Mutations of a minibinder directed at a Streptomyces cupin

Target, a Streptomyces cupin: MSGAPVSETLIAWSQGKLAEIPAGVQWDVVQMERRRGWRTVTALRTAGATIGPVLHSESHIEVLVPLGSAADWDQDGATVLGPGEALLVPHPAVIAPHTQNARSWIVAPKGAVFTDGAALYEAYAAAGANMSMGGTR

Starting binder, 88 residues: SSESEKLLEEIYKSPTYKKAVEKYKNAKTEDEVLDALEANMEAGHFIRKEFEKKGLDKSPGFKKVMDELTKHINELTPLNVELDKANQ

Predicted starting complex, target first:
Amino acid sequence: MSGAPVSETLIAWSQGKLAEIPAGVQWDVVQMERRRGWRTVTALRTAGATIGPVLHSESHIEVLVPLGSAADWDQDGATVLGPGEALLVPHPAVIAPHTQNARSWIVAPKGAVFTDGAALYEAYAAAGANMSMGGTR
Amino acid sequence: SSESEKLLEEIYKSPTYKKAVEKYKNAKTEDEVLDALEANMEAGHFIRKEFEKKGLDKSPGFKKVMDELTKHINELTPLNVELDKANQ
Repeated sequence: MSGAPVSETLIAWSQGKLAEIPAGVQWDVVQMERRRGWRTVTALRTAGATIGPVLHSESHIEVLVPLGSAADWDQDGATVLGPGEALLVPHPAVIAPHTQNARSWIVAPKGAVFTDGAALYEAYAAAGANMSMGGTR
Repeated sequence: SSESEKLLEEIYKSPTYKKAVEKYKNAKTEDEVLDALEANMEAGHFIRKEFEKKGLDKSPGFKKVMDELTKHINELTPLNVELDKANQ
């Protein structure tokens, strides 16, 4: 699932702790402010898009995307986590509203299903345009 | 047990739980749905902490209220089976 040693990840979860998983090794992370994140993910679902793992935390909604899929991301209010950064994740069974250290999966990891970064980008941009302008041409 | 039921009754009276239910019941606009989603996430976190403090985080009362919040979230967001039913 990640670049972290599998044994360290499993040990952390067996102890009821969050696992620290490096970004930019197996997948990238798009980290969004929570309100816009909800709008973004909901819009993708309404459009019938494939949705992969979505994490809810105290500060953000984080979406896992295929490695490199968000390479051209340049939207304000979102951060792409890549090499040198890490994500703290609970066990995949910790599904909202259940939490572990204030983190929970809105959409749990299931095999190789991921949200496409380009589709996410378009949904995130649309969500922001609706929130910031009032009138759209 | 009796302690789980007592804590559940305290949770039902808490501002955090009441806000989650009220927002869920009254959500109509997209902004209200987002407010309700966040309120129910906050309630889940709060309730887990309260039950953990007493060692009751596997008790019937905990399960009951968390199942209620799960229903709220599933109904508020089209990320689950509920959306599939509505689209058929």

The target site combined an arginine-rich helix (Arg34, Arg35, Trp38, Arg39, Arg45), strand residues including His56 and Ile106, and a loop bearing Ala96, Pro97, His98 and Thr99. Binder helices 3 and 4 lay across it.

All structures and binding outcomes were predicted in silico, and none was measured. Each candidate was made from, and compared with, the best design so far (the template). Mutations were carried forward only where stated.

(1) D35E, G44W and T70L replaced an aspartate salt-bridged to target Arg35, and a glycine and a threonine that both grazed target Pro97. The candidate's predicted affinity was far lower than the template's. It could not be placed reliably on the target, possibly because the added bulk crowded the loop.

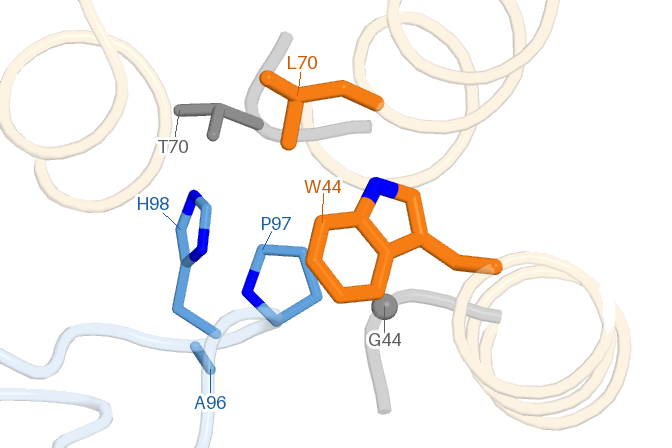
G44W and T70L beside target Ala96, Pro97 and His98, with old side chains in gray, new ones in orange and target residues in blue. In every panel, a dashed line is a polar contact in that particular model; the discussion ignores those that don't recur across predictions.

(2) D31Y, E38T and T77A were combined. Binder Asp31 had paired with target Arg35 and Arg39, while Thr77 had brushed target Trp38 and Thr42. Binder Glu38 had formed a salt bridge with target Arg34 and hydrogen bonds with target Trp38 and His56. Carrying these mutations, the binder was expected to attach far less firmly. No dependable binding geometry emerged, plausibly because acids facing the arginines had been removed.

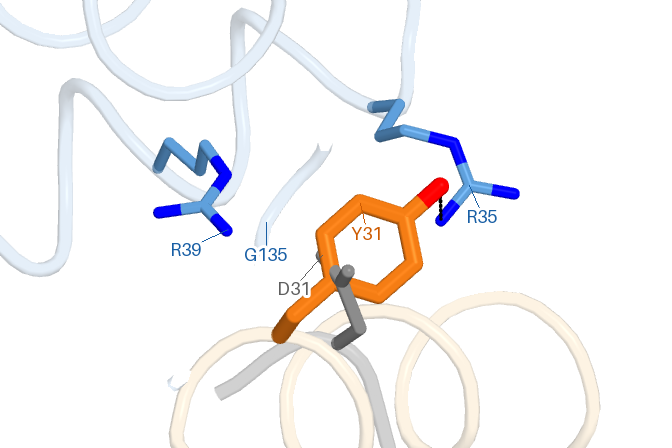
D31Y with target Arg35 and Arg39.

(3) I73L altered a helix 4 residue resting against target Pro97. The computed effect on binding was positive, and the candidate became the template. Leu73 contacted both Ala96 and Pro97 of the target, although binder Leu69 lost contact with that proline. Moving the side-chain branch farther from the backbone probably gave a better nonpolar fit to the loop.

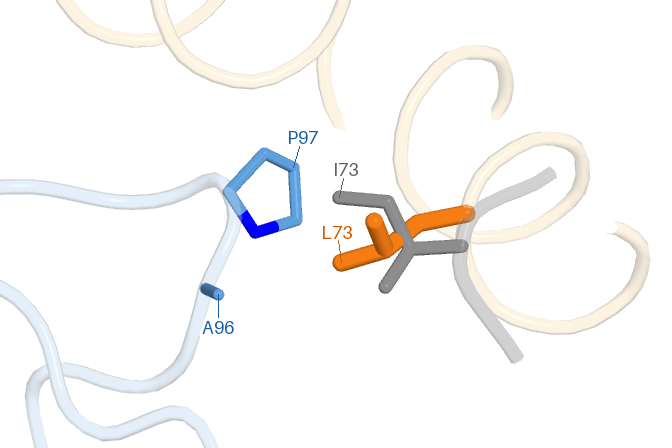
I73L with target Ala96 and Pro97.

(4) E38H, N80Q and L83F changed the glutamate bonded to target Arg34, Trp38 and His56, an asparagine near target Ile95, and a leucine against target Val107. They left a much weaker predicted binder. Of the glutamate's partners, His38 kept only Arg34, without the salt bridge, while Gln80 and Phe83 made little contact. Loss of the carboxylate network was a likely contributor.

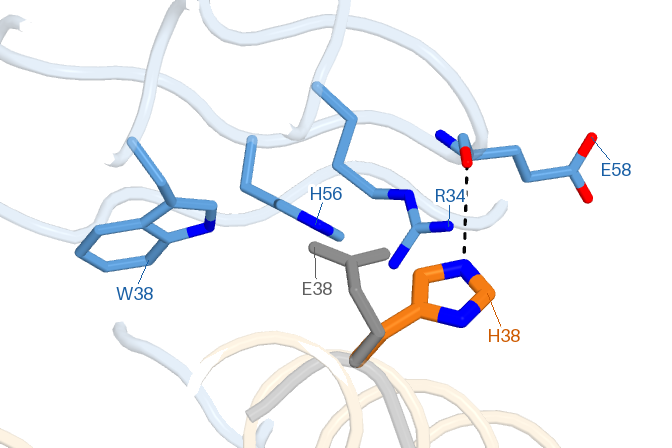
E38H with target Arg34, Trp38 and His56.

(5) D31H, L37F and G44S affected helix 3 residues that had met target Arg35 and Arg39, Trp38, and Pro97, respectively. This combination was predicted to worsen binding greatly. Phe37 additionally reached target Ile106, and Ser44 hydrogen-bonded to the backbone of target Pro97, but His31 formed no salt bridges. Lost charge pairing or crowding at the loop may have outweighed the gains.

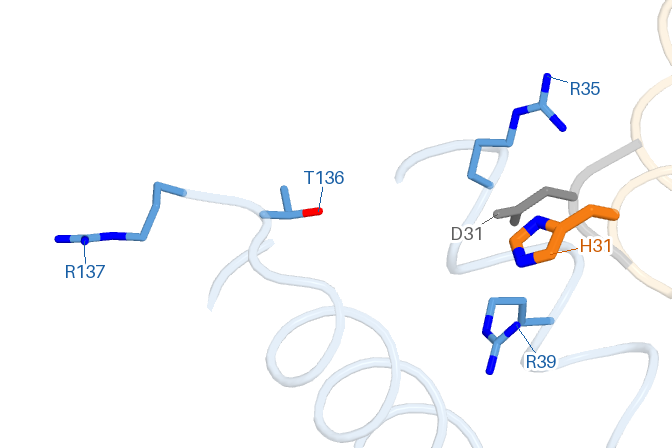
D31H with target Arg35 and Arg39.

(6) E38S and L79M replaced the glutamate linking target Arg34, Trp38 and His56, and a helix 4 leucine against target Trp38, Val41, Arg45 and Ile106. Relative to the template, the modelled interaction was weaker. Ser38 only skimmed target Trp38, while Met79 lay against target Val41, Arg45, Ile51 and Val107. A short, neutral serine presumably could not span the glutamate's partners.

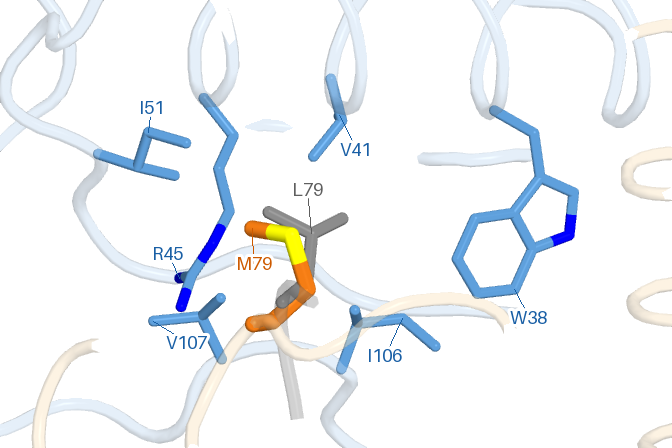
L79M with target Val41, Arg45, Ile51 and Val107.

(7) F62Y and N80D changed helix 4, where the phenylalanine had lain against target His98 and the asparagine had grazed target Ile95, Ala96 and Ile106. Predicted affinity was similar to that of the template, which was retained. Tyr62 preserved the histidine contact, and Asp80 made only glancing contact with target Arg45. Neither new group appeared to find a useful partner.

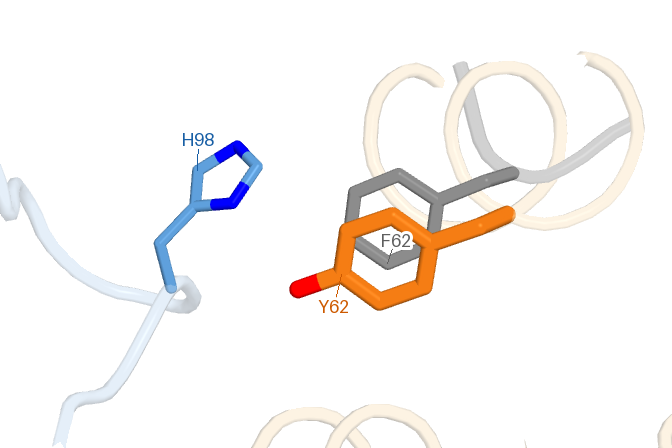
F62Y with target His98.

(8) D31M and E38Q neutralized the aspartate paired with target Arg35 and Arg39 and the glutamate paired with target Arg34. With them, the binder was expected to hold the target much less firmly. Met31 rested against target Arg35, and Gln38 hydrogen-bonded to target Arg34 but not to Trp38 or His56. Because glutamine is close to glutamate in size, the result suggested that charge mattered at one or both positions.

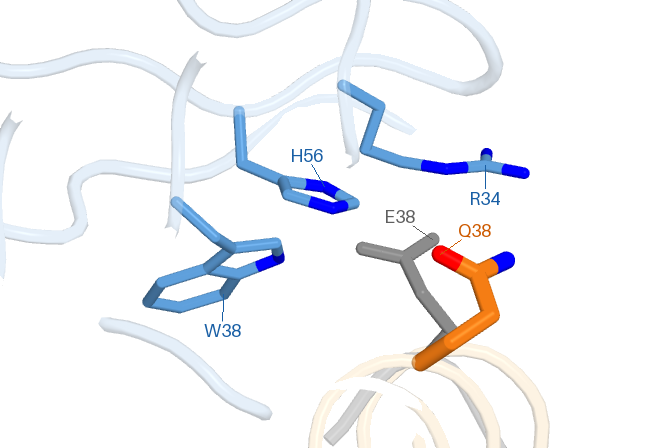
E38Q with target Arg34, Trp38 and His56.

(9) E38W alone replaced the glutamate bonded to target Arg34, Trp38 and His56. Its predicted effect on binding was strongly negative. The new tryptophan merely leaned on target Arg34, and binder Asp31 lost its backbone hydrogen bond to target Arg35. A bulky ring apparently could not substitute for the carboxylate's polar bonds.

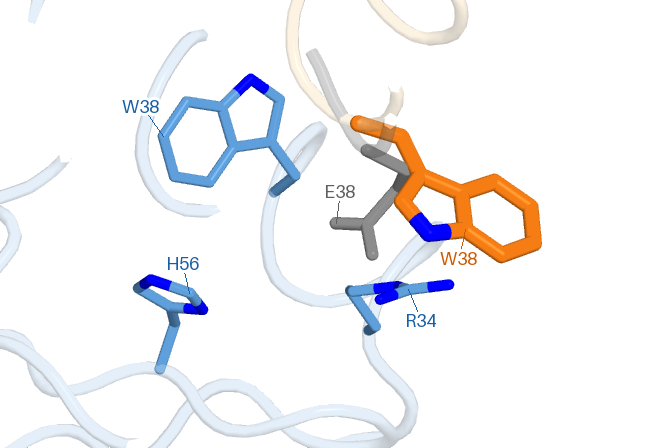
Binder mutation E38W with target Arg34, Trp38 and His56.

(10) D31K and M66R replaced the aspartate bridging target Arg35 and Arg39 and a helix 4 methionine against target Pro97 and His98. They left the binder weaker in the prediction. Lys31 scarcely reached target Arg35, and Arg66 kept only target His98, to which binder Arg48 gained a hydrogen bond. Charge repulsion and reduced cover of the proline were both plausible causes.

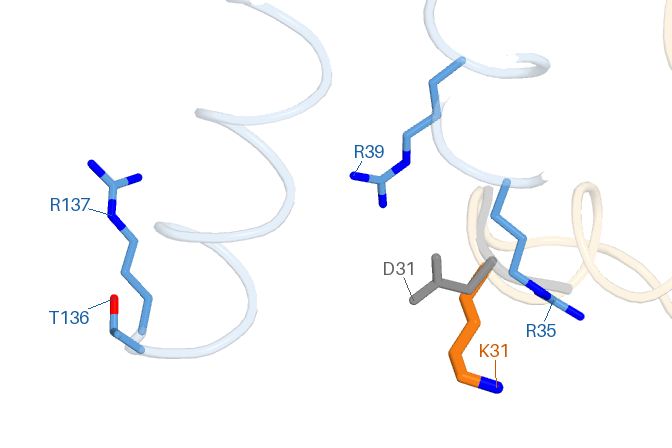
D31K with target Arg35 and Arg39.

(11) L34D and H45N changed helix 3. The leucine had lain against target Arg35, Trp38 and Arg39, and the histidine had hydrogen-bonded to target Thr99 and touched Ala102. The pair was predicted to improve binding and was carried into the template. Asp34 formed a salt bridge with target Arg39, while Asn45 kept the histidine's contacts and also nestled against target Thr99. Better charge matching or a closer loop fit could have been responsible, but neither mutation was tested alone.

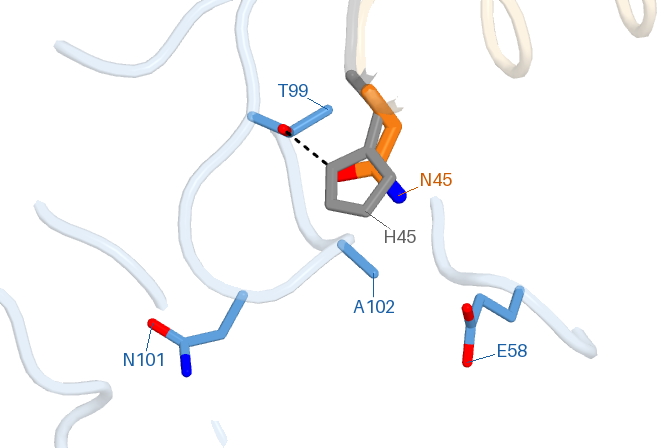
H45N with target Thr99 and Ala102.

(12) E38Q, L79W and E82Q altered the glutamate bonded to target Arg34, Trp38 and His56, the leucine against target Val41, Arg45 and Ile106, and a helix 4 glutamate without a stable partner. The computed interaction was far weaker than the template's. Trp79 hydrogen-bonded to target Thr42, and Gln82 to the backbone of target Ala96, but Gln38 retained only target Arg34, with no salt bridge. The new bonds seemingly did not make up for the disrupted network.

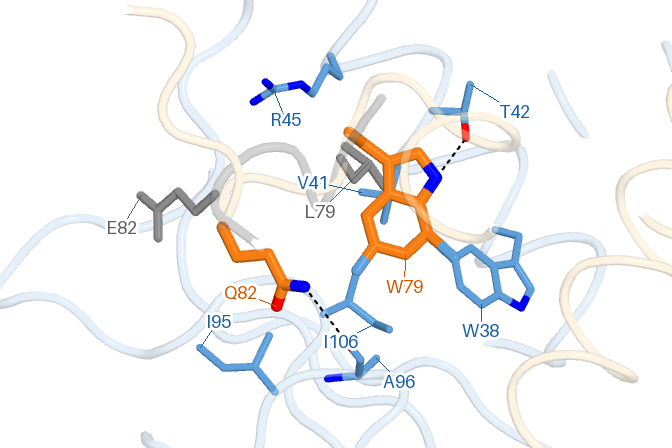
L79W and E82Q with target Trp38, Thr42, Ile95 and Ala96.

(13) G44W alone replaced the helix 3 glycine that grazed target Pro97. Predicted affinity fell far below the template's, and the binder's position became uncertain. The helix probably approached the loop too closely here to admit a large side chain.

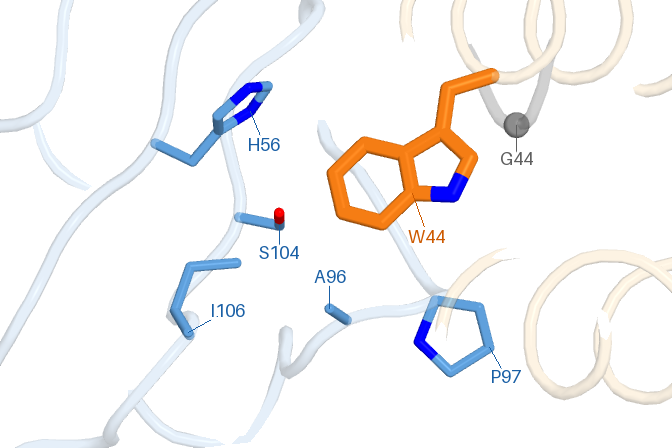
G44W with target His56, Ala96 and Pro97.

(14) D35Q, M41V and T70M changed the aspartate paired with target Arg35, a helix 3 methionine touching target Trp38, His56, Ala96 and Pro97, and the threonine against that proline. This binder was expected to attach far less firmly. No reliable complex was obtained, so contacts could not explain the result, though valine would have lacked the methionine's reach.

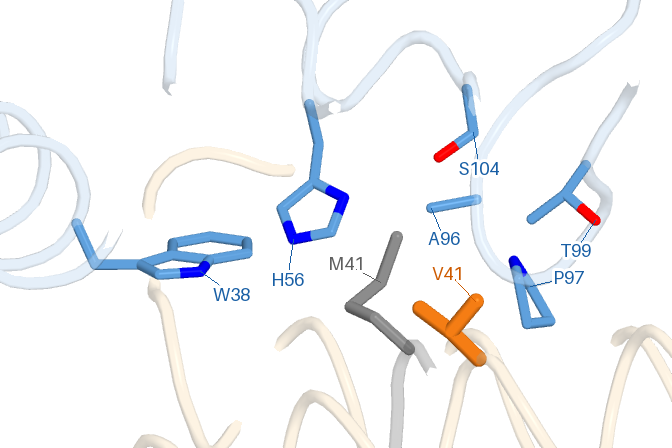
M41V with target Trp38, His56, Ala96 and Pro97.

(15) T70W and L79F replaced the threonine against target Pro97 and the leucine against target Val41, Arg45 and Ile106. The modelled effect on binding was strongly negative. Both rings kept those partners, and Phe79 added target Val107, but binder Leu73 and Pro78 lost contact with target Pro97 and Arg45, respectively. The extra bulk may have displaced neighboring parts of helix 4.

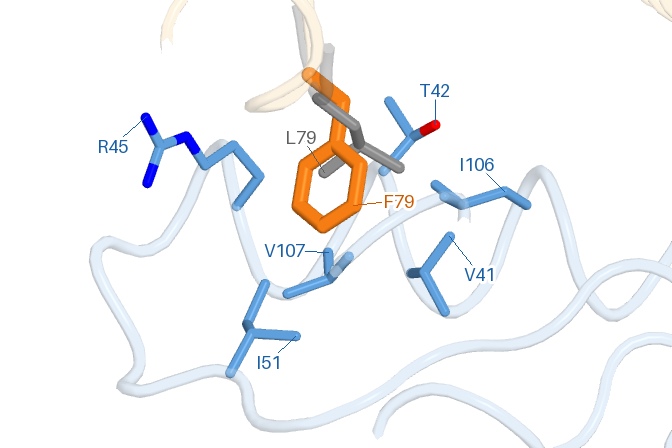
L79F with target Val41, Arg45, Ile106 and Val107.

(16) M41N and G44M altered the methionine spanning target Trp38, His56, Ala96 and Pro97 and the glycine beside that proline. They left a much weaker predicted binder with no well-defined placement. Lost nonpolar contact at binder position 41 and crowding at position 44 were both possible reasons.

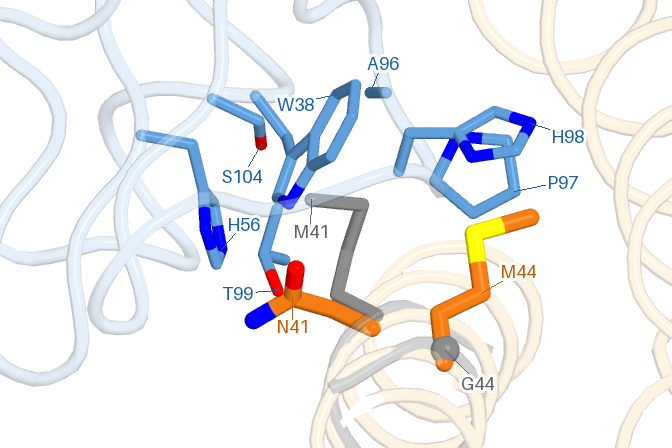
M41N and G44M, laid onto the earlier design's pose, with target Trp38, His56, Ala96 and Pro97.

(17) K23E, E30M and T77Q were combined. Binder Lys23, in helix 2, had no lasting target contact, Glu30 had bonded to target Arg39 and Asn130, and Thr77 had touched target Trp38. The set was predicted to improve binding, and the candidate became the template. Glu23 stayed off the interface, Met30 lay along target Arg39, and Gln77 added a hydrogen bond to target Arg45. The binder shifted: its Asn80 and Asp84 met target Thr42 and its Val81 met target Arg45, while its Pro78 and Leu79 lost contacts. This reseating of helix 4 may have explained the gain, which could not be assigned to one mutation.

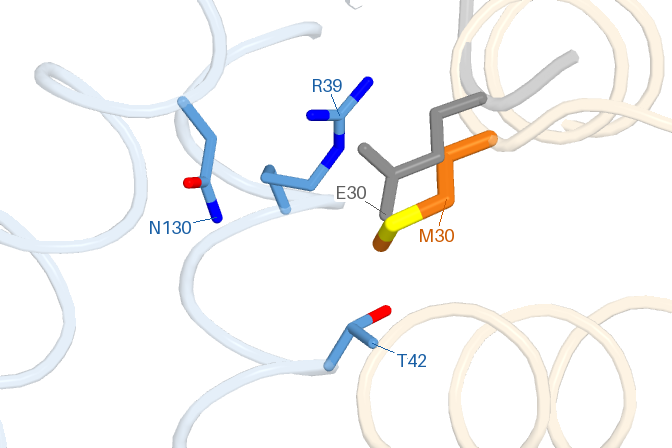
E30M with target Arg39, Thr42 and Asn130.

(18) R48A, L73F and D84A replaced an arginine that brushed target Thr99, the leucine against target Ala96 and Pro97, and an aspartate hydrogen-bonded to target Thr46. Relative to the template, the predicted interaction was weaker. Phe73 reached target Trp38 while binder Gln77 lost it, and both alanines made only marginal contact. The ring may have displaced its neighbor, and the lost hydrogen bond may also have counted.

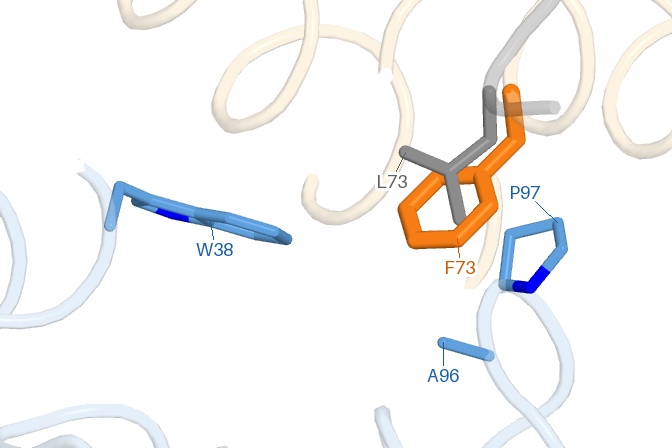
L73F with target Trp38, Ala96 and Pro97.

The best design was candidate 17, which carried K23E, E30M, L34D, H45N, I73L and T77Q and was predicted to bind far better than the starting binder.

Final sequence: SSESEKLLEEIYKSPTYKKAVEEYKNAKTMDEVDDALEANMEAGNFIRKEFEKKGLDKSPGFKKVMDELTKHLNELQPLNVELDKANQ

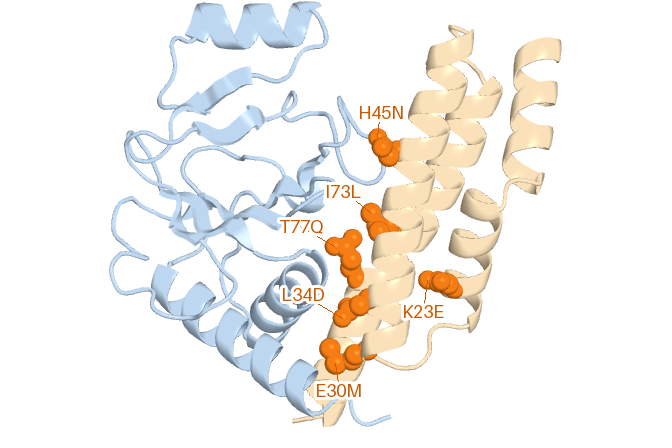
The final complex, with the target in pale blue, the binder in pale orange and side chains differing from the start as orange spheres.

Overall, the predictions favored an acidic face on binder helix 3, with Asp31, Asp34 and Asp35 opposite target Arg35 and Arg39, and Glu38 joining target Arg34, Trp38 and His56. Every candidate that replaced binder Asp31, Asp35 or Glu38 fared worse, although only Glu38 was changed in isolation. Position 30 accepted methionine in place of an acid.

Toward the target loop, the favored binder offered a long nonpolar Met41, a minimal Gly44 and a hydrogen-bonding Asn45. Helix 4 supplied an aromatic ring at position 62 for target His98, and Met66, Thr70 and Leu73 around target Pro97, with leucine preferred to isoleucine at 73. Its polar Gln77 and Asp84 bonded to target Arg45 and Thr46, respectively. The predictions disfavored removing or reversing the central negative charges and adding bulk at binder position 44. Less certainly, since these changes came only in combinations, they also disfavored shortening Met41 and placing large rings at positions 70, 73 or 79.